# Fitting a nanobody to an anti-sigma factor antagonist

A surface that mixes hydrophobic and charged groups poses a chemical problem: a binder must cover the nonpolar atoms without leaving the polar ones stripped of water and unpaired. The anti-sigma factor antagonist from Lachnospiraceae presented such a site, with aromatic and aliphatic side chains on β-strands bordered by polar, often acidic loops.

Target sequence: MEYQIQENCLTVFMPKEVDHYSSEKIKQDADKLIQKKHIKHMIFDFKNTDFMDSSGIGVIMGRYRLLSIIGGEIWAVHVSERLKKTLLMSGVGKYIHVCEEEEVR

Starting nanobody: EVQLVESGGGLVQPGGSLRLSCAASGFTLSDNWISWVRQAPGKGLEWIGRILPANYLGYNPSLKSLVTISRDNSKNTLYLQMNSLRAEDTATYYCARGSSQPGRGFAIWGQGTTVTVSS

Folding the sequences together gives this model.
């Protein structure tokens, strides 16, 4: 799993498949980094992600619950049209920012 | 209190370049998502691009080749570099801070700075 930290923001580069196995590793790694590095914000980068199941939703929501206590925010970036539907149908759009590269308003 | 102040607008010749600034006060730019937006005379708002924490950039595809967004955290200032300017780039340019609540758009706007591209 690949991670990047800049100041108080943790970026998680999500794997090709976000399933039960990878989700457990992401959860463990992220929780350790959040505590050790005083993380306030997170970015989940889906550039290389083809698939995500409900365990991936759980990882995102668990980090939301943790960071929202201190006013932290979470972004999902490079989200494909298919994955956008998965994220929004799950209801996470009420809690995290789901970003697209192309936004015209 | 909380403010965004744009500057750097003015008259520029076609083909020229210009760098706009957006100075933030009362909050830290690197903790927030900030966008550049413009409005040409008589037209609606046109989103240019944004920067998130950790320097994640996103651009309007029609403008991506003409603009570059950057941030200087030591000065709490956002920049918009514009190149190869054309008459249709004449507009008032704004920076705006996104709402902390998903789906709520932009919560804080600057007053704008006007760019005129003319001979």

All structures and binding effects described here were predicted by a model, and none was measured experimentally.

Numbering runs sequentially along each chain, without an antibody scheme. Target residues are identified as such, and all others belong to the binder, whose binding loops are CDR1, CDR2 and CDR3. At each step, a script mutated the running best, and the variant was compared with that parent.

## Step 1: D31S, I34M and N55G

I'd call D31S, I34M and N55G together neutral for predicted binding. In CDR1, S31 preserved the aspartate's hydrogen bond to target N8 and backbone hydrogen bond to target H41, and added a bond to target E7. Neither M34 nor G55 made steady contact. Elsewhere, gains and losses may have cancelled: R50 formed a salt bridge with target E103, while N73 lost its bond to target E7. The starting design remained the running best.

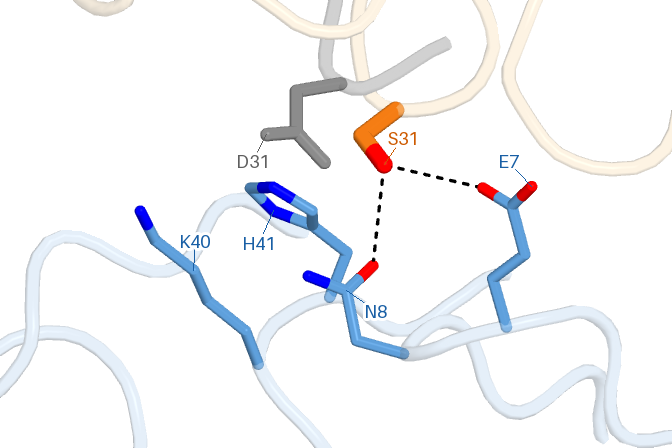
D31S beside target E7, N8, K40 and H41, with the old side chain gray, the new one orange and target residues blue. Each close-up shows one of several predicted models, with close polar atoms joined by dashes; a bond that most other predictions lack is treated as absent in the text.

## Step 2: Y59L and P102S

The Y59L and P102S variant's predicted engagement with the target faded sharply. P102 in CDR3 had rested against target K94, Y95, I96 and H97, whereas Y59 in CDR2 had only grazed target E101. The variant could not be placed reliably. Losing proline's rigid, well-packed ring seemed the likelier cause, although the mutations were not separated. Both were discarded.

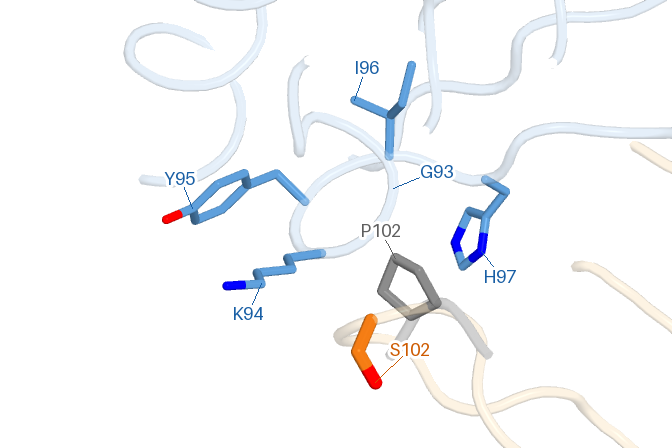
P102S beside target G93, K94, Y95, I96 and H97.

## Step 3: P53M and Y56E

The binder received P53M and Y56E, and the predicted outcome was a large decline. In CDR2, P53 had lain against target C9 and W75, while Y56 had covered target T11, I43, V77 and H78 and hydrogen-bonded to target D45. No dependable binding arrangement emerged. Glutamate plausibly sacrificed aromatic packing while bringing like charges together. Neither mutation was kept.

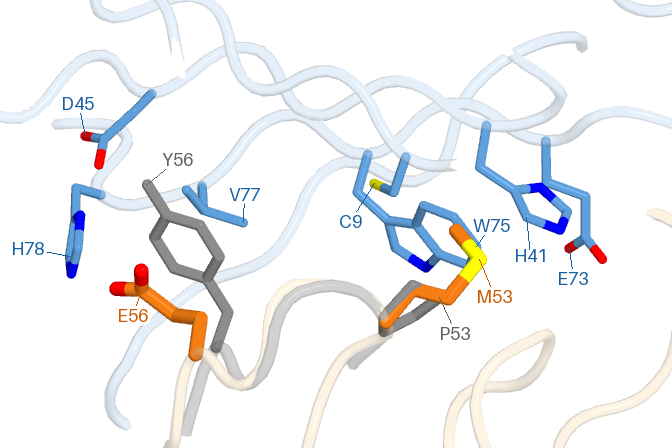
Y56E and P53M laid onto the earlier design's pose, with target C9, H41, D45, E73, W75, V77 and H78.

## Step 4: W33Q and G98R

I'd call W33Q with G98R a winner for predicted binding. W33 in CDR1 had simply packed against target W75; glutamine maintained contact and added a hydrogen bond, suggesting that this ring suited a polar partner. In CDR3, R98 brushed target E103 where glycine had made no steady contact, perhaps adding electrostatic attraction. Both mutations entered the running best.

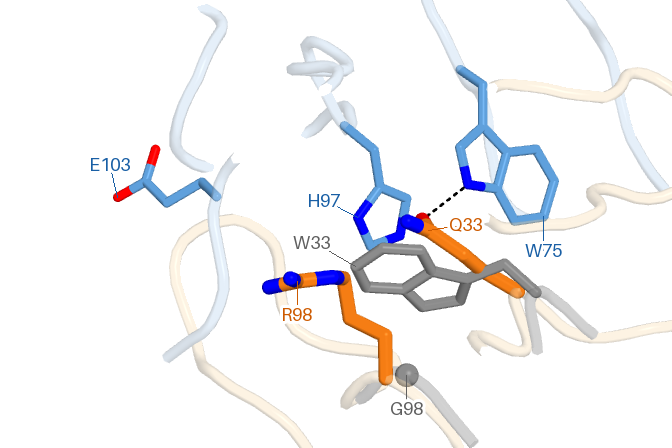
W33Q and G98R beside target W75, H97 and E103.

## Step 5: A54Y and S100Y

With A54Y and S100Y, modelled engagement fell steeply. A54 in CDR2 had nestled against target Q6 and C9, and S100 in CDR3 had made a backbone hydrogen bond to target H97. Either tyrosine might have crowded its surroundings, but the variant's placement was too uncertain to tell. The running best stood.

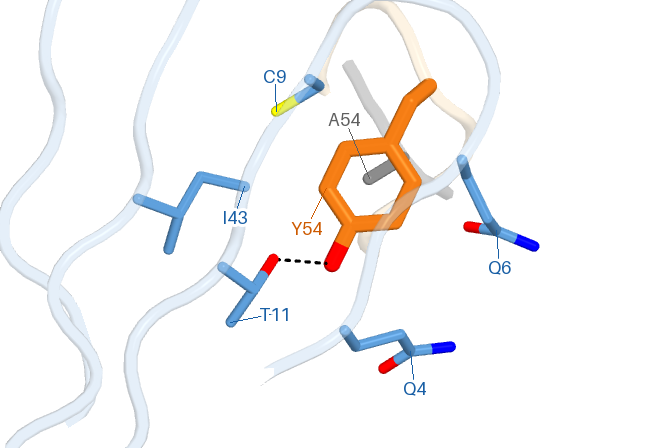
A54Y beside target Q4, Q6, C9, T11 and I43.

## Step 6: Y56W and S100H

Y56W and S100H were introduced, and predicted binding was essentially unchanged. W56 retained most of tyrosine's packing and reached target F13, but lost the hydrogen bond to target D45. H100 bonded to target E73 in place of serine's backbone bond to target H97. Another aromatic ring thus appeared tolerable at position 56, but neither mutation was adopted.

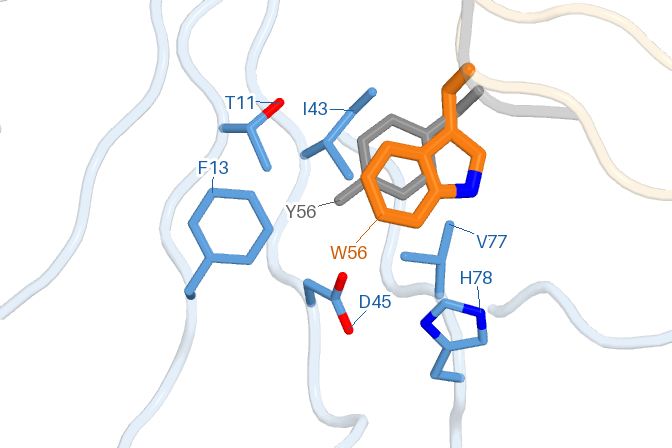
Y56W beside target T11, F13, I43, D45, V77 and H78.

## Step 7: Q33V, A54W and Y56Q

I'd call Q33V, A54W and Y56Q a losing set for predicted binding, by a wide margin. V33 touched target W75 without hydrogen bonding, and Q56 retained only target I43 from tyrosine's broad footprint. W54 reached target C9, H41 and W75, but D31 lost its bonds to target N8 and H41. The new packing apparently could not repay these losses, and the set was dropped.

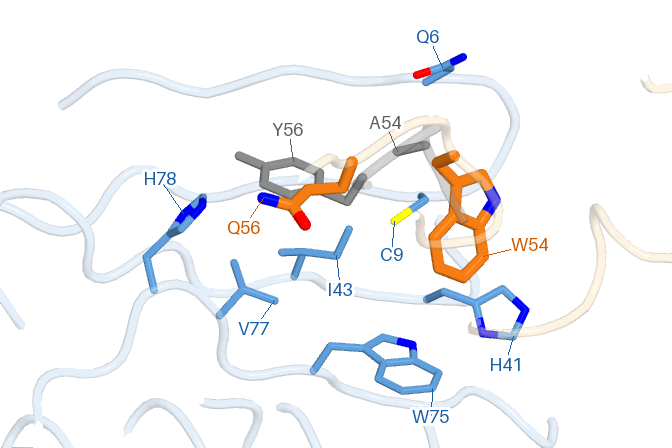
Y56Q and A54W beside target Q6, C9, H41, I43, W75, V77 and H78.

## Step 8: D31Y, Q33W and Q101N

The D31Y, Q33W and Q101N variant's computed engagement weakened. Y31 exchanged hydrogen bonds to target N8 and H41 for packing and a bond to target E7. W33 lay against target H97 and C99, giving up glutamine's bond to target W75, while position 101 still only skimmed target H97. The lost polar pairings offered a plausible explanation. Nothing was carried forward.

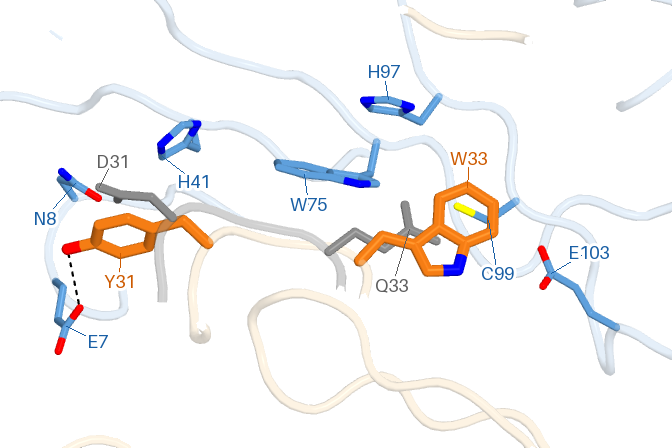
D31Y and Q33W beside target E7, N8, H41, W75, H97, C99 and E103.

## Step 9: S30K and S100Y

The binder acquired S30K and S100Y, and the predicted outcome was a decline. K30 in CDR1 pressed against target E7, which serine had scarcely reached, but neighbouring D31 lost its hydrogen bonds to target N8 and H41. Y100 replaced a backbone bond to target H97 with glancing contacts. Added bulk seemed a poor trade for these bonds, and both mutations were rejected.

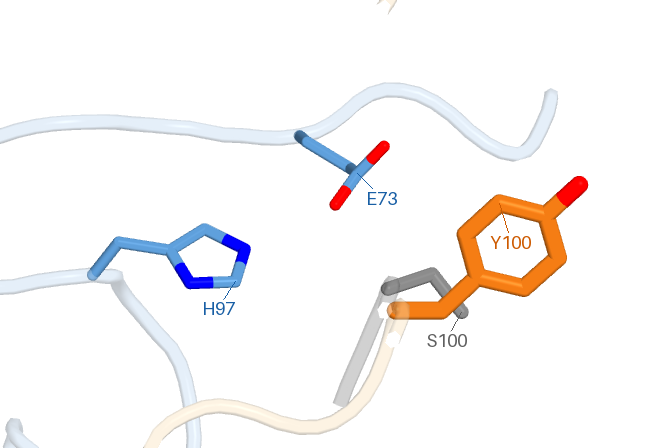
S100Y beside target E73 and H97.

## Step 10: Q33E and A107D

I'd call Q33E with A107D a winner for modelled binding. Like glutamine, E33 packed against and hydrogen-bonded to target W75; its carboxylate may have been a better acceptor for the indole NH. Position 107 in CDR3 made no steady contact before or after, while Y56 gained a bond to target H78. Credit could not be divided, and both mutations joined the running best.

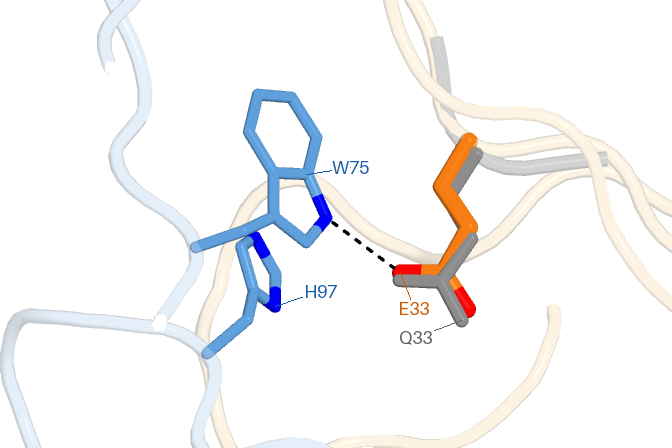
Q33E beside target W75 and H97.

## Step 11: R50H, L52F and Y59H

For the CDR2 variant carrying R50H, L52F and Y59H, predicted engagement dropped greatly. H50 lost arginine's contact with target C99, and H59 merely brushed target E102 and E103. L52 had fitted against target I43 and W75, whereas F52 met target W75, V77 and C99. The flat ring may have suited this surface less well than branched leucine. None was retained.

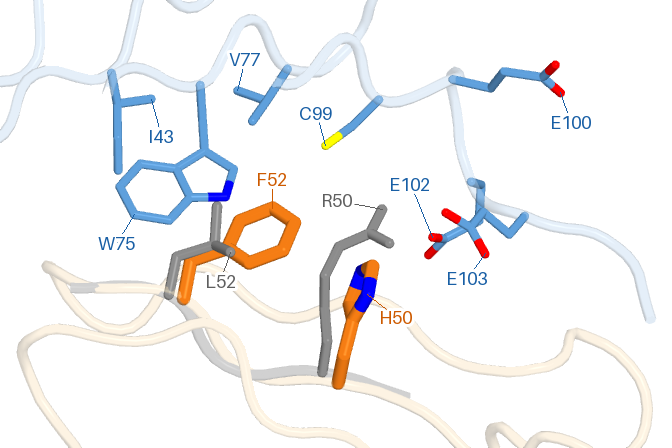
L52F and R50H beside target I43, W75, V77, C99, E100, E102 and E103.

## Step 12: E33V and L52F

E33V and L52F were made, and the computed outcome was a severe decline. Valine preserved packing against target W75 but could not supply glutamate's hydrogen bond. F52 kept leucine's partners and added target V77 and C99, while R50 lost contact with the latter, possibly displaced by the ring. Despite wider contact at position 52, the running best stood.

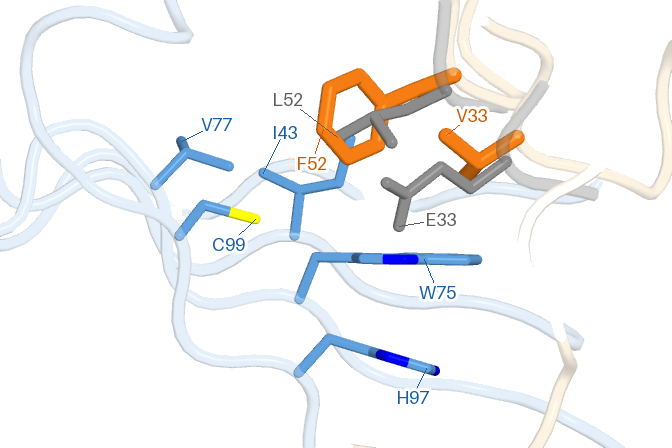
L52F and E33V beside target I43, W75, V77, H97 and C99.

## Step 13: E33F and L57H

I'd call E33F with L57H a heavy loser for predicted binding. F33 lay against target W75 and C99 but lacked glutamate's hydrogen bond. Since position 57 in CDR2 made no steady contact in either form, the missing acceptor at position 33 was the more plausible cause. Both mutations were set aside.

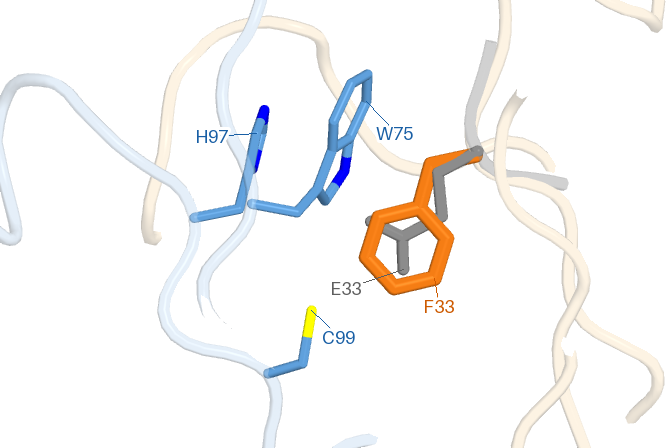
E33F beside target W75, H97 and C99.

## Step 14: D31Q and L52F

The D31Q and L52F variant's predicted engagement faded drastically. In the running best, D31 formed a salt bridge with target K40; neutral Q31 hydrogen-bonded to target N8 and H41 but lost that pairing. F52 again traded target I43 for target V77 and C99. The recurring declines cast suspicion on L52F, although it had not been tested alone. Neither mutation was kept.

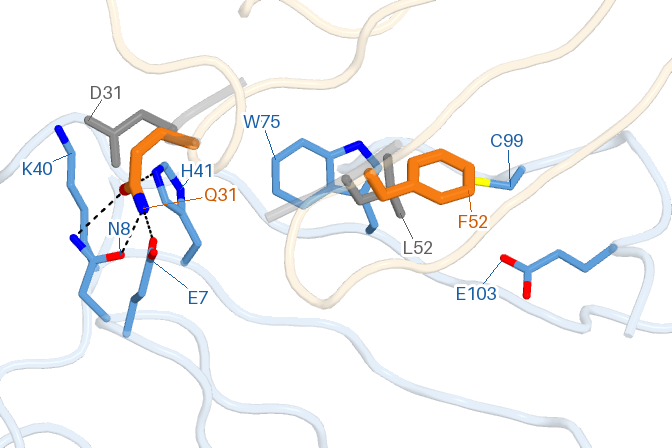
D31Q and L52F beside target E7, N8, K40, H41, W75, C99 and E103.

## Step 15: D31K, L57Y and P102Y

The binder received D31K, L57Y and P102Y, and predicted binding declined steeply. K31 forfeited the salt bridge with target K40, and Y102 lost proline's whole contact patch, from target K94 to H97. The nanobody shifted, with Y57 making a backbone bond to target E103 and touching target R105. These new contacts apparently could not replace the old anchors, so the variant was discarded.

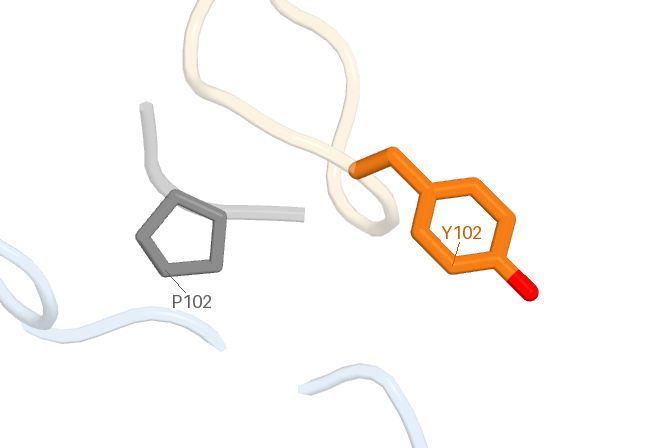
P102Y, with the earlier binder laid onto the variant's pose and no target residue near enough to be drawn.

## Step 16: A54F and Y56D

I'd call A54F with Y56D a decisive loser for modelled binding. A54 had sat against target Q6 and C9, while Y56 had combined broad packing with hydrogen bonds to target D45 and H78. The variant had no trustworthy placement. Crowding at position 54, loss of the ring at 56 and repulsion from target D45 were all possible causes. The running best was unchanged.

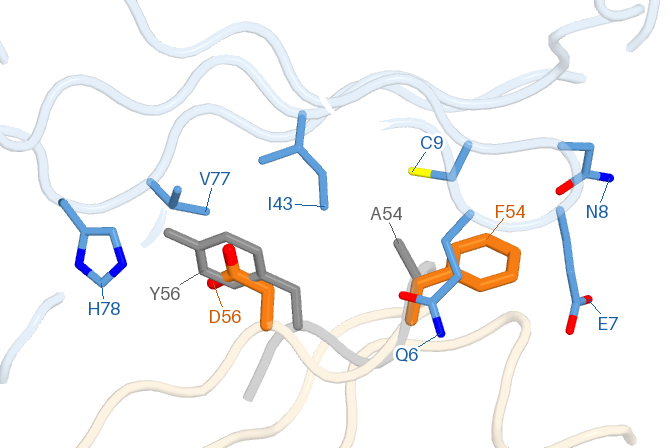
Y56D and A54F beside target Q6, E7, N8, C9, I43, V77 and H78.

## Step 17: D31S and Q101I

The D31S and Q101I variant's predicted engagement intensified. The contacts did not readily explain this: S31 gave up the salt bridge with target K40 and the bond to target H41, and I101, like glutamine, only grazed target H97. S30 gained a bond to target E7 and S100 met target E73, but some CDR2 packing disappeared. Both mutations passed into the running best.

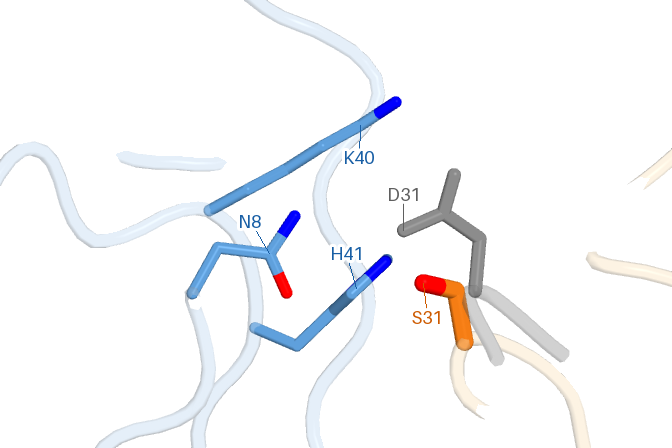
D31S beside target N8, K40 and H41.

## Step 18: S31D, N32S and A54G

S31D, N32S and A54G were introduced, and the predicted outcome was an improvement. D31 recovered its links to target K40 and H41, while S32 lost asparagine's faint contact with target E73. G54 only skimmed target Q6, where alanine had packed, yet L52 regained target I43, P53 regained target H41, and Y56 bonded again to target H78. Removing a methyl group may have let CDR2 settle. All three were kept.

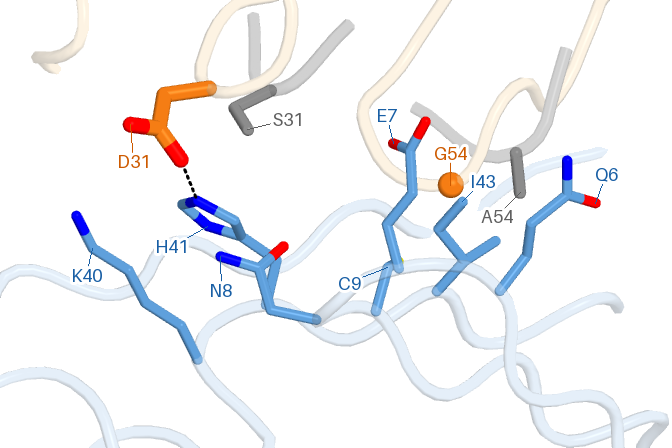
S31D and A54G beside target Q6, E7, N8, C9, K40, H41 and I43.

## What this target wants from a binder

The design from step 18 was the overall best, with predicted binding far better than at the start. It carried N32S, W33E, A54G, G98R, Q101I and A107D.

Final sequence: EVQLVESGGGLVQPGGSLRLSCAASGFTLSDSEISWVRQAPGKGLEWIGRILPGNYLGYNPSLKSLVTISRDNSKNTLYLQMNSLRAEDTATYYCARRSSIPGRGFDIWGQGTTVTVSS

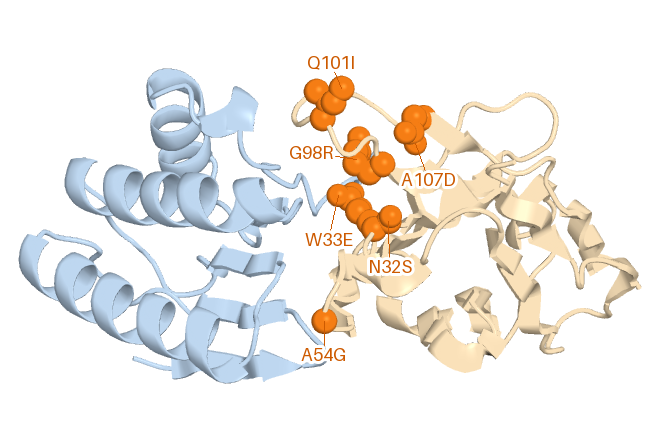
The whole final complex, with the target pale blue, the binder pale orange and side chains that differ from the start as orange spheres.

The predictions favored compact hydrophobic packing with well-placed polar partners. In the confidently modelled final interface, L52 and P53 together covered target C9, H41, I43 and W75. Position 56 favored an aromatic ring, with tyrosine also bonding to target D45 and H78. Position 33 favored a hydrogen-bond acceptor, glutamate or glutamine, beside target W75, and proline at 102 fitted target K94 through H97.

Around this core, D31 paired with target K40 and H41, although serine was also tolerated there. R50 contacted target C99 and the backbone of target E100. From the framework, R71 and N73 engaged target E7, and W47 touched target E101.

The predictions disfavored variants with large rings at 54, phenylalanine at 52, valine or aromatics at 33, acids or glutamine at 56, tyrosine at 100, or replacements for P53 or P102. Because mutations always came in groups, these preferences remained inferences. Taken together, they favored preserving a close fit and satisfying polar groups over adding bulk.